The target is the archaeal DNA-directed RNA polymerase subunit Rpo11.

Target sequence: MSREGKTLRLGLKNHSTTIIEPLIQELNQNEDVEYCRYIVDHPDLDDPYLEVRVRNGTPEEALKKASAAVGEYFSSISE

Starting antibody Fv, numbered sequentially along each chain: VH: QVQLVQSGAEVKKPGASVKVSCKAFGYPFIFYEIHWVRQAPGQGLEWVGWISPRSGVTNYAQKFQGRVTMTRDTSISTAYMELSRLRSDDTAVYYCARFSFLQQALDIWGQGTMVTVSS VL: DIQMTQSPSSVSASVGDRVTIACRASESIRKQLNWYQQRPGKAPQLLIYAASRLESGVPSRFSGSGSGTDFTLTINSLQPEDFATYYCQQSFTKRLTFGGGTKLEIK

Here is the predicted structure of the unmutated complex.
């Protein structure tokens, strides 16, 4: 994981791509988020990662907020 | 199985409004943005905007800002696009499409709804 | 918004031909470029995403390449069902834009 100014790159050790769709939707609808992208540079060599850039605040806070929202949805289903 | 089914063709007079529906089947509706794209007869594809079905947040192309409203009803997995103050150059087929963030592409398209605006 | 320019606007070709369609973005979109196929009277269908990745069920005669601003769609052995209009589209920003389309016609 690395941070460059307003941009965070977060590596994913991905067991399920189903959770990534709602996570990126949460980030993409956030006004403080300029963009969020799911990236696989070399599918055979690299893990996928998220690239999150914000206009305001920090990408870590935006990601935490989105993760919490997705987590609440799945928690209400399983419990 | 995964599909988007749109409402039927509409004929409108200038100055009226139209509301097109788009019902999703076979996937979790609130996980994906719904985008709207139109195509005038003999012309290319023109992006209108998107809605997040979970939150209702929207983003519209500048050209349509102030005339388009996108909504949804999550209880029936249906998105809507309403275009007001219709003009003859709004005559087009209006498509809804699902956006996959993994592909970052419009991977499932509705069949299209023809909207004809004539005096 | 990012401008997408396709060329040519139309092309005539025969079955078996190799056809190349170009798409140019007004600024770098890295690899966030998609290609759609639209047959007459039908909705568009996703053909290629991420510049070069084929959508499931797309024949291997289709290929995409490029990054940054210049992108290419290639059909290596044209089949009768490939006569359609092709659109490029950027998803680099939240506000999508399409190229003007390239109509591929039978010669």
């Amino acid at each position: 994981m690395s941070r460059e100014g307003k941009t965070l790159r977060l590596g994913l050790k991905n067991h399920s791509t189903t959770i990534i769709e709602p996570l990126i939707q949460e980030l993409n609808q956030n006004e403080d988020v300029e963009y969020c992208r799911y990236i696989v540079d070399h599918p055979d060599l690299d893990d996928p990662y998220l690239e999150v850039r914000v206009r305001n605040g920090t990408p870590e806070e935006a990601l935490k907020k989105a993760s919490a929202a997705v987590g609440e949805y799945f928690s209400s289903i399983s419990e | 199985q995964v599909q988007l089914v749109q409402s039927g063709a509409e004929v409108k007079k200038p100055g009226a409004s139209v509301k097109v529906s788009c019902k999703a089947f076979g996937y979790p509706f609130i996980f994906y943005e719904i985008h709207w794209v139109r195509q005038a007869p003999g012309q290319g594809l023109e992006w209108v905007g998107w809605i997040s079905p979970r939150s209702g947040v929207t983003n519209y192309a500048q050209k349509f800002q102030g005339r388009v409203t996108m909504t949804r009803d999550t209880s029936i997995s249906t998105a809507y696009m309403e275009l007001s103050r219709l003009r003859s150059d709004d005559t087009a087929v209006y498509y809804c499409a699902r956006f996959s963030f993994l592909q970052q592409a419009l991977d499932i398209w509705g069949q299209g709804t023809m909207v004809t605006v004539s005096s | 918004d990012i401008q997408m320019t396709q060329s040519p606007s139309s092309v005539s070709a025969s079955v078996g031909d190799r056809v190349t369609i170009a798409c140019r973005a007004s600024e770098s979109i890295r690899k966030q470029l998609n290609w759609y196929q639209q047959r007459p009277g039908k909705a568009p269908q996703l053909l290629i995403y991420a510049a070069s990745r084929l959508e499931s069920g797309v024949p291997s005669r289709f290929s995409g390449s490029g990054s940054g601003t210049d992108f290419t769609l290639t059909i290596n052995s044209l089949q009768p069902e490939d006569f359609a209009t092709y659109y490029c589209q950027q998803s680099f920003t939240k506000r999508l834009t399409f190229g003007g389309g390239t109509k591929l016609e039978i010669k």

All structures and effects on binding described here are computed, not measured.

## Mutant 1

The heavy-chain replacements E33N, in CDR-H1, and S100N, in CDR-H3, leave the score essentially unchanged. Heavy-chain Glu33 hydrogen-bonds to target Asn28, whereas its replacement bonds to target Gln25. At heavy-chain position 100, serine's hydrogen bond to target Glu21 gives way to a marginal contact. Gains and losses appear to balance, and the starting antibody remains the template, the design on which the next mutant is built.

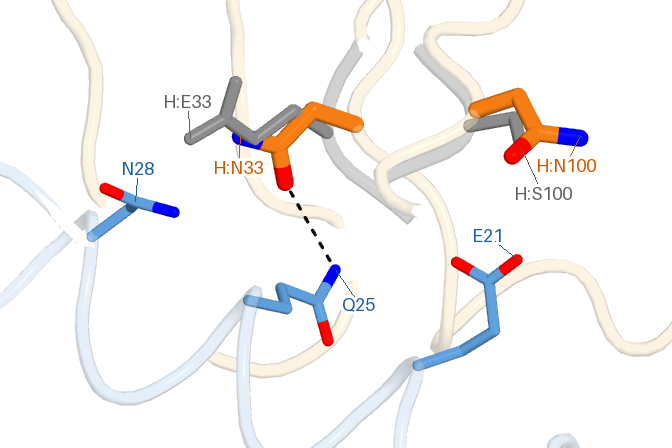
Heavy-chain E33N and S100N, with old side chains in gray, new ones in orange, and target Glu21, Gln25 and Asn28 in blue. Only one of the repeated predictions is pictured each time, with dashes for its possible hydrogen bonds; a bond that most other predictions lack is treated as absent in the text.

## Mutant 2

Combining heavy-chain Y32K and E33N gives a mutant that is superior by the score. Heavy-chain Tyr32 only rests against target Glu21; lysine keeps that contact and adds a salt bridge. Heavy-chain Asn33 again bonds to target Gln25, and nearby hydrogen bonds rearrange, with heavy-chain Ser52 and Ser55 now engaging target Gln29. Because E33N brings no net gain in mutant 1, the new charge pair is the likelier cause, although it is not tested alone. This mutant becomes the template.

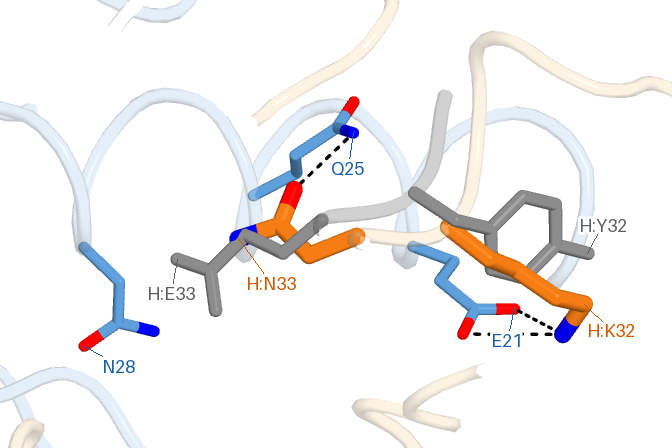
Heavy-chain Y32K and E33N with target Glu21, Gln25 and Asn28.

## Mutant 3

Heavy-chain S55T, in CDR-H2, and light-chain K94R, in CDR-L3, are together predicted to be harmless. Threonine preserves serine's hydrogen bond to target Gln29 and adds some packing. Arginine, like lysine, donates hydrogen bonds to the backbone of target Asn28, Asn30 and Val33. A few contacts lapse elsewhere, but the conserved chemistry probably explains the even result. Neither replacement is kept.

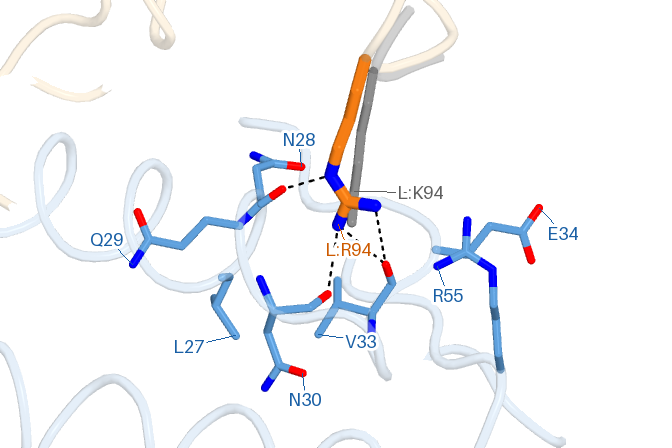
Light-chain K94R with target Asn28, Asn30, Val33 and Arg55.

## Mutant 4

With heavy-chain F101N and light-chain R30N, the antibody is inferior by the score. Heavy-chain Phe101, in CDR-H3, lies across target Glu21, Ile24, Gln25 and Asn28, on one face of a helix. Asparagine adds hydrogen bonds to Glu21 but packs only against Ile24. In CDR-L1, the light-chain replacement removes both a salt bridge to target Glu51 and a like-charge approach to target Arg37. The lost aromatic packing is a plausible cause, though either replacement could contribute.

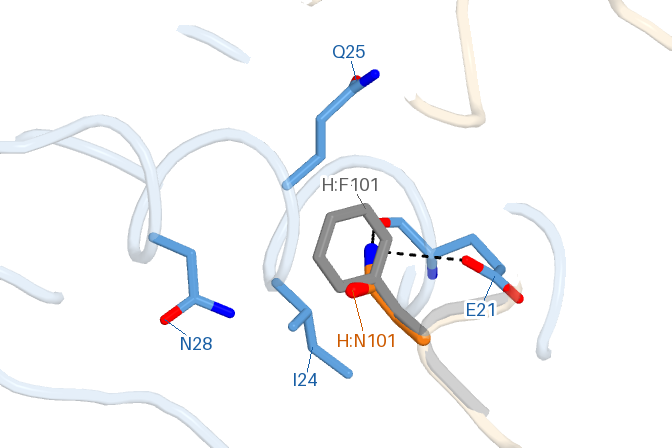
Heavy-chain F101N with target Glu21, Ile24, Gln25 and Asn28.

## Mutant 5

The heavy-chain pair S100K and L102Q, both in CDR-H3, is predicted to be harmful. Position 100 only grazes target Glu21 before and after, so the lysine finds no salt bridge. Leucine at 102 lies against target Thr17, Glu21 and Tyr38; glutamine trades Thr17 for Ile20 and hydrogen-bonds to Glu21 and Tyr38. A polar group must shed water to enter an interface, and these new bonds may not repay that cost.

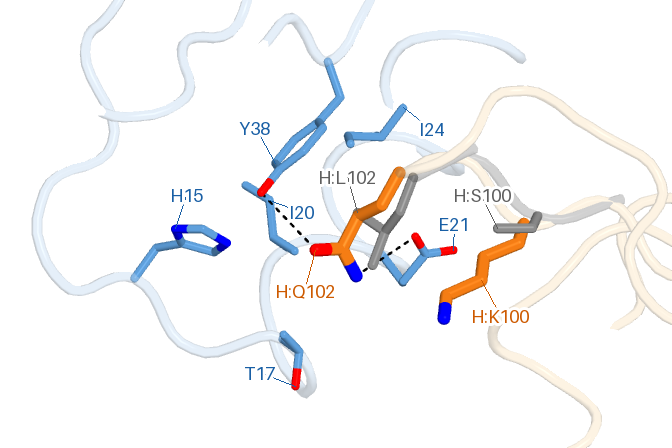
Heavy-chain L102Q and S100K with target Thr17, Ile20, Glu21 and Tyr38.

## Mutant 6

Heavy-chain P53V and L102H make the antibody far inferior by the score. Histidine keeps leucine's contacts with target Thr17 and Tyr38 but meets Glu21 through hydrogen bonds in place of packing. Heavy-chain Lys32 and Phe101 also lose some packing. Position 53 of the heavy chain hardly reaches target Gln25 with either side chain, yet proline restricts the backbone and may help shape CDR-H2. The two effects cannot be separated.

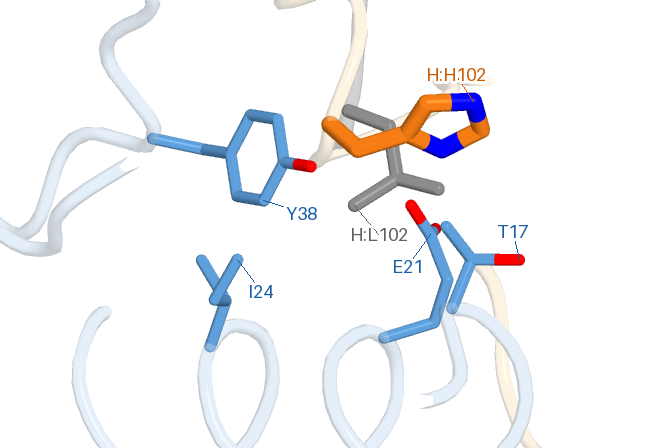
Heavy-chain L102H with target Thr17, Glu21 and Tyr38.

## Mutant 7

Heavy-chain S52I and Q104S leave the mutant level with the template by the score. In CDR-H2, isoleucine exchanges serine's hydrogen bond to target Gln29 for packing against Gln25 and Gln29. In CDR-H3, shortening the glutamine removes only faint contacts with target Cys36 and Arg37. The added packing may offset some that is lost elsewhere, and the template is retained.

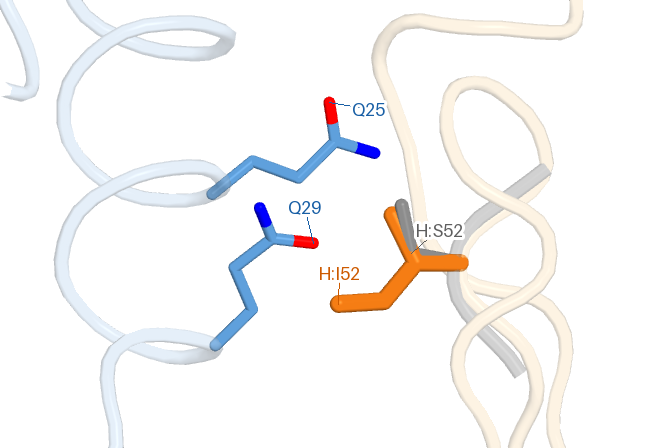
Heavy-chain S52I with target Gln25 and Gln29.

## Mutant 8

Introducing heavy-chain V57G with light-chain K94N is predicted to be harmful. Glycine has no side chain to replace valine's contact with target Gln29. On the light chain, asparagine merely brushes target Asn28, and lysine's hydrogen bonds to the backbone of Asn28, Asn30 and Val33 disappear. That site, at the end of a target helix, seems to need a long, positive donor, although the lost valine may also matter.

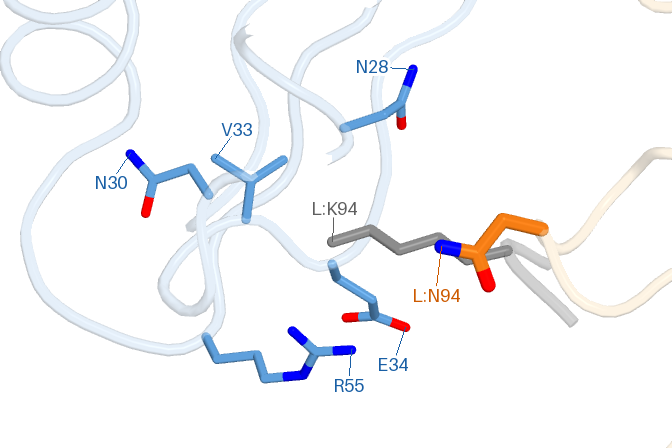
Light-chain K94N with target Asn28, Asn30 and Val33.

## Mutant 9

The combination of heavy-chain I30T and light-chain R30D is predicted to be harmless. The heavy-chain residue bonds to target Gln25 through its backbone, which threonine does equally well. Light-chain Asp30 gives up arginine's salt bridge to target Glu51 but also ends its repulsion with target Arg37, which the aspartate only skims. These effects may cancel, and the template stays as it is.

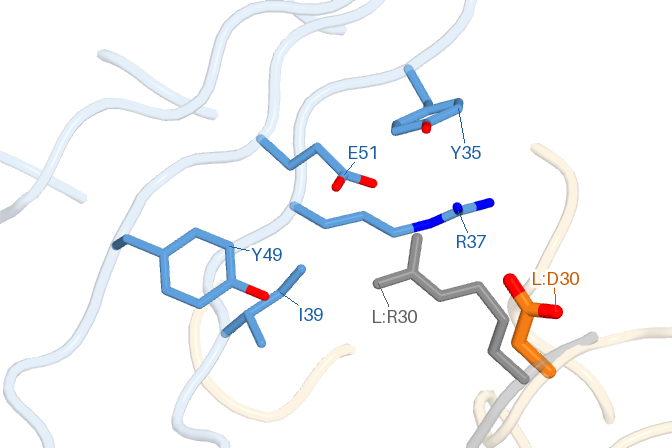
Light-chain R30D with target Arg37 and Glu51.

## Mutant 10

A mutant carrying heavy-chain K32L and light-chain F92Y is inferior by the score. In CDR-L3, tyrosine reproduces phenylalanine's packing and backbone hydrogen bond with target Arg37. The heavy-chain leucine still touches target Glu21 but cannot form a salt bridge, and heavy-chain Phe101 loses its packing there. As in mutant 2, the result suggests that a positive charge at heavy-chain position 32 is valuable.

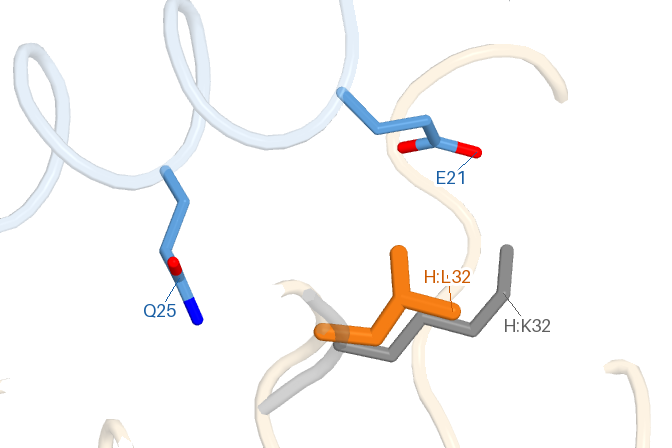
Heavy-chain K32L with target Glu21 and Gln25.

## Mutant 11

Heavy-chain S55D and F101L are jointly predicted to be very harmful. In the template, the serine bonds to target Gln29 and the phenylalanine covers the target helix from Glu21 to Asn28. The mutant cannot be placed reliably on the target, so its contacts offer no explanation. Either the added charge or the missing ring could be responsible.

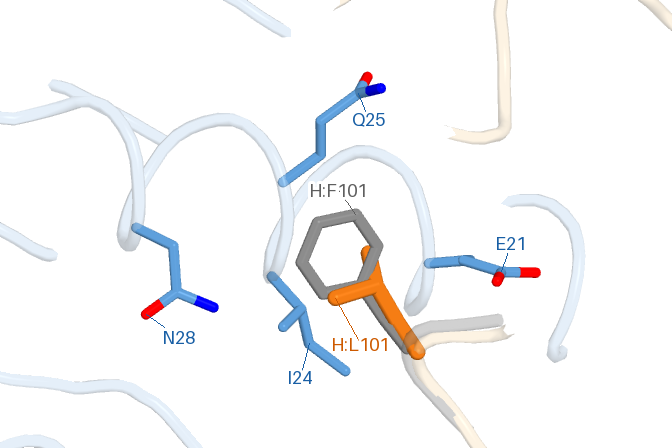
Heavy-chain F101L with target Glu21, Ile24, Gln25 and Asn28.

## Mutant 12

By the score, heavy-chain F31Y with S100K is inferior to the template. Heavy-chain Phe31, in CDR-H1, sits against target Pro22 and Phe74, whereas tyrosine retains only Pro22. The lysine again makes little contact with target Glu21. Since S100K also occurs in the inferior mutant 5, an unpaired charge is as reasonable a suspect as the reduced packing.

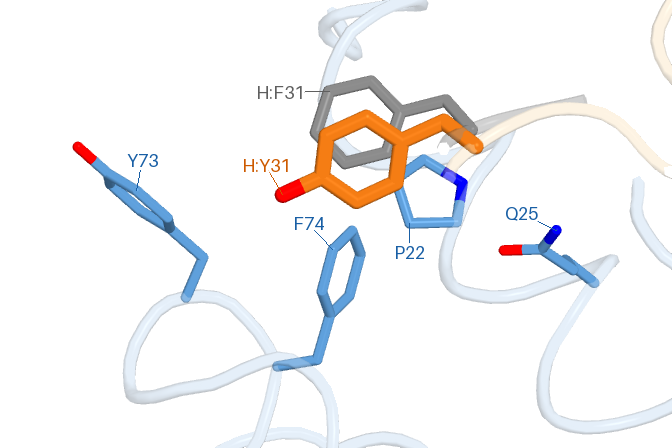
Heavy-chain F31Y with target Pro22, Tyr73 and Phe74.

## Mutant 13

Heavy-chain F31N and light-chain R30E are together predicted to be helpful. Glutamate removes a positive charge from beside target Arg37, which may be the benefit, but it now lies near the similarly charged target Glu51. Asparagine gives up phenylalanine's packing against target Pro22 and Phe74, and heavy-chain Arg54 loses its salt bridge to target Glu26. The contacts therefore explain the gain poorly. Both replacements pass into the template.

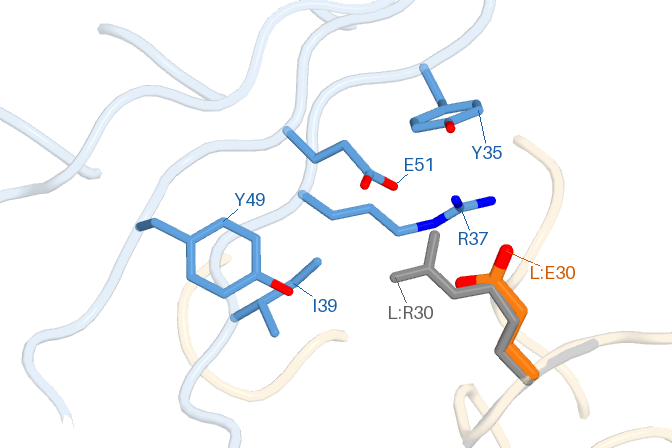
Light-chain R30E with target Arg37 and Glu51.

## Mutant 14

The heavy-chain replacements F101L and Q104I yield a mutant far inferior by the score. Leucine still meets target Glu21, Ile24 and Gln25 but, unlike phenylalanine, misses Asn28. Isoleucine packs against target Arg37, which glutamine scarcely reaches, while heavy-chain Trp50 and Leu102 and light-chain Lys94 all give up contacts. F101L now accompanies a large decline with different partners, suggesting that the ring helps seat the surrounding interface.

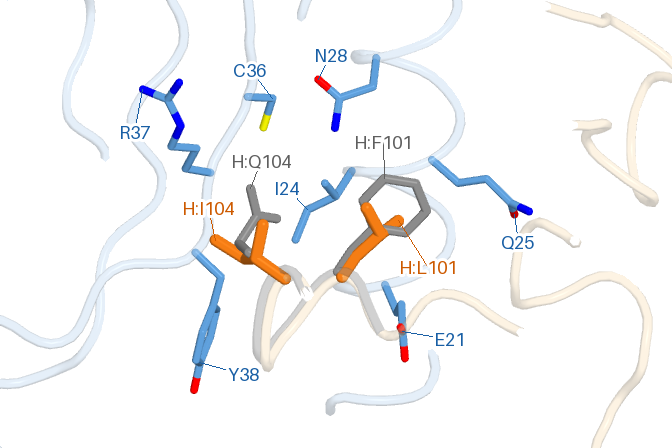
Heavy-chain F101L and Q104I with target Glu21, Ile24, Gln25, Asn28 and Arg37.

## Mutant 15

Pairing heavy-chain I30F with light-chain R53I is predicted to be harmful. The phenylalanine keeps the backbone hydrogen bond to target Gln25 and adds contact with target Tyr73. Light-chain Arg53, in CDR-L2, bonds to the backbone of target Val40 and Asp41 and leans on Pro43. Isoleucine has no side-chain donor and keeps only a trace of the Pro43 contact, so loss of this hold on a target loop is the likelier cause.

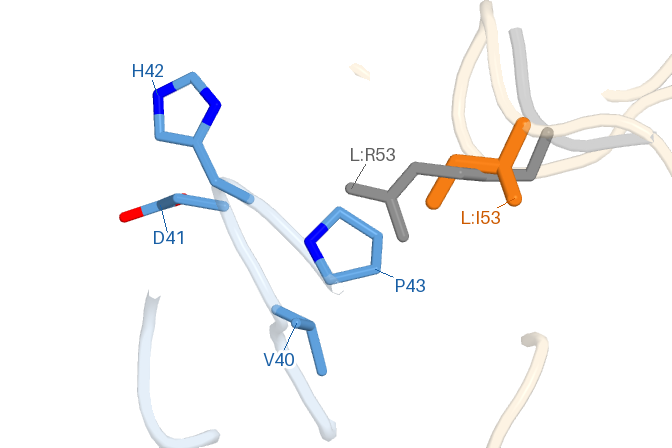
Light-chain R53I with target Val40, Asp41 and Pro43.

## Mutant 16

With heavy-chain S52N and Q104D, the mutant is superior by the score. Serine bonds only to target Gln29, whereas asparagine, whose amide both donates and accepts, bonds to Gln25 and Gln29 and packs against Gln25. Aspartate makes only slight contact with target Arg37, though their charges are complementary. Heavy-chain Arg54 also regains its salt bridge to target Glu26, and light-chain Glu30 no longer crowds target Glu51. The credit cannot be divided, and both replacements join the template.

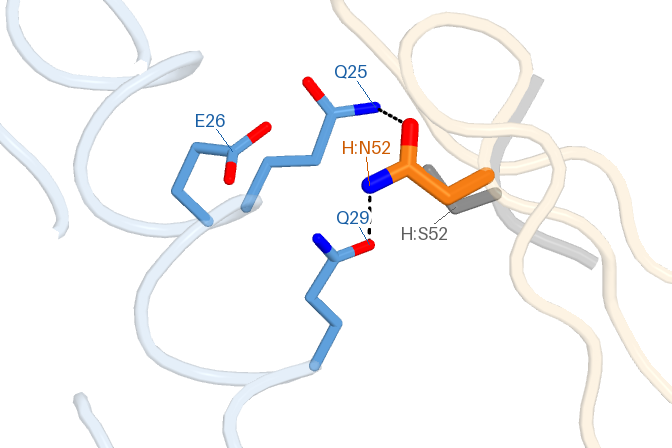
Heavy-chain S52N with target Gln25, Glu26 and Gln29.

## Mutant 17

Heavy-chain P53Y with L102I is predicted to be strongly harmful. Isoleucine keeps leucine's contacts with target Thr17 and Tyr38 but loses Glu21, while tyrosine, like proline, hardly touches target Gln25. Heavy-chain Ile30 loses its backbone bond to Gln25, and a salt bridge between light-chain Glu30 and target Arg37 breaks. Such scattered losses suggest a shifted fit, caused by the altered branching, the missing proline or both.

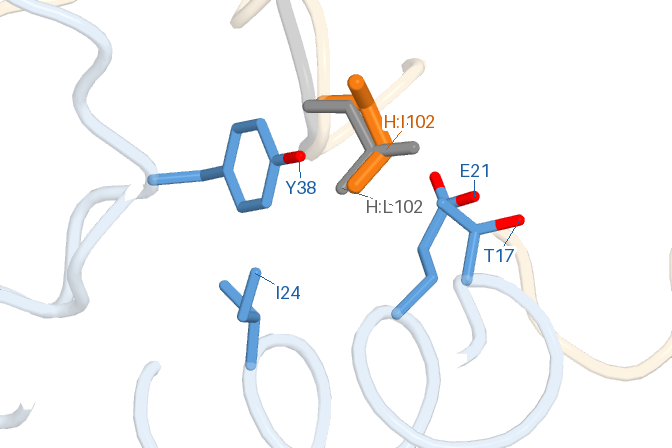
Heavy-chain L102I with target Thr17, Glu21 and Tyr38.

## Mutant 18

Heavy-chain R54H and L102Y give an antibody that is inferior by the score. Histidine stays against target Tyr73 but lacks arginine's hydrogen bond to target Gln25 and salt bridge to Glu26. Tyrosine keeps leucine's packing against target Glu21 and Tyr38, while its contact with Thr17 becomes a hydrogen bond to the backbone. The lost charge pair and the bulkier side chain may both contribute. The template is unchanged.

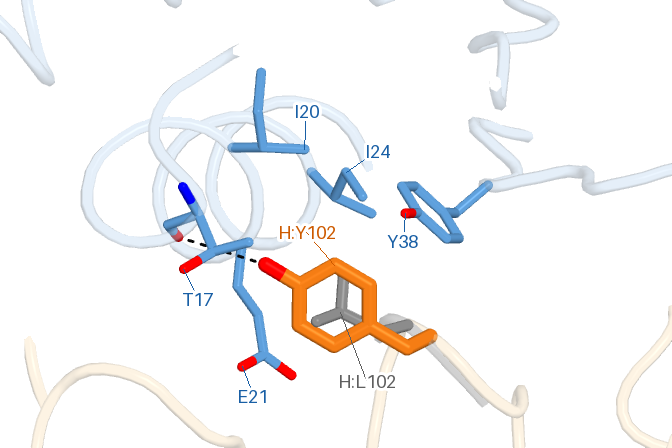
Heavy-chain L102Y with target Thr17, Glu21 and Tyr38.

## What the target favors

The best design is mutant 16, which is far superior to the starting antibody by the score and has a confidently predicted interface. It carries heavy-chain F31N, Y32K, E33N, S52N and Q104D, and light-chain R30E.

Final sequence: VH: QVQLVQSGAEVKKPGASVKVSCKAFGYPFINKNIHWVRQAPGQGLEWVGWINPRSGVTNYAQKFQGRVTMTRDTSISTAYMELSRLRSDDTAVYYCARFSFLQDALDIWGQGTMVTVSS VL: DIQMTQSPSSVSASVGDRVTIACRASESIEKQLNWYQQRPGKAPQLLIYAASRLESGVPSRFSGSGSGTDFTLTINSLQPEDFATYYCQQSFTKRLTFGGGTKLEIK

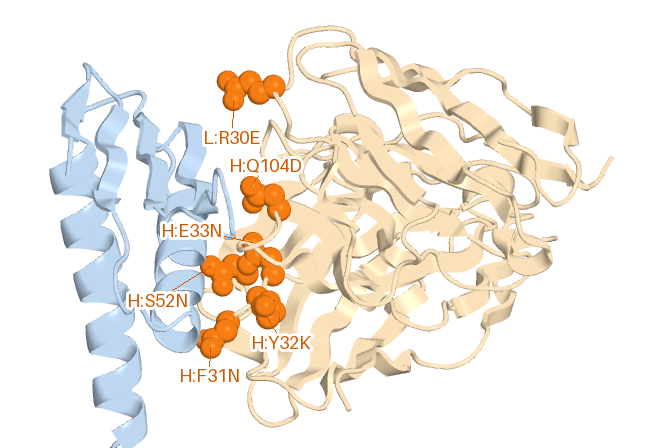
The final complex, with the target in pale blue, the antibody in pale orange and side chains that differ from the start as orange spheres.

Because the replacements come in pairs, preferences at single positions are inferences. The predictions favor a hydrophobic center, with heavy-chain Phe101 spanning the target helix from Glu21 to Asn28 and heavy-chain Leu102 against target Thr17, Glu21 and Tyr38. Around it they favor complementary charges: heavy-chain Lys32 for target Glu21, heavy-chain Arg54 for target Glu26, and light-chain Glu30 for target Arg37.

Target Gln25 and Gln29 are suited by small polar partners, such as heavy-chain Asn33, Asn52 and Ser55. Exposed target backbone is best met by long, positive donors: arginine at light-chain position 53, and lysine or arginine at light-chain position 94.

The predictions disfavor shortening those donors, removing the positive charge at heavy-chain position 32 or 54, placing lysine at heavy-chain position 100, and probably replacing heavy-chain Pro53. Above all, they favor leaving heavy-chain Phe101 and Leu102 intact, since every mutant that alters either is inferior by the score, even when it gains hydrogen bonds.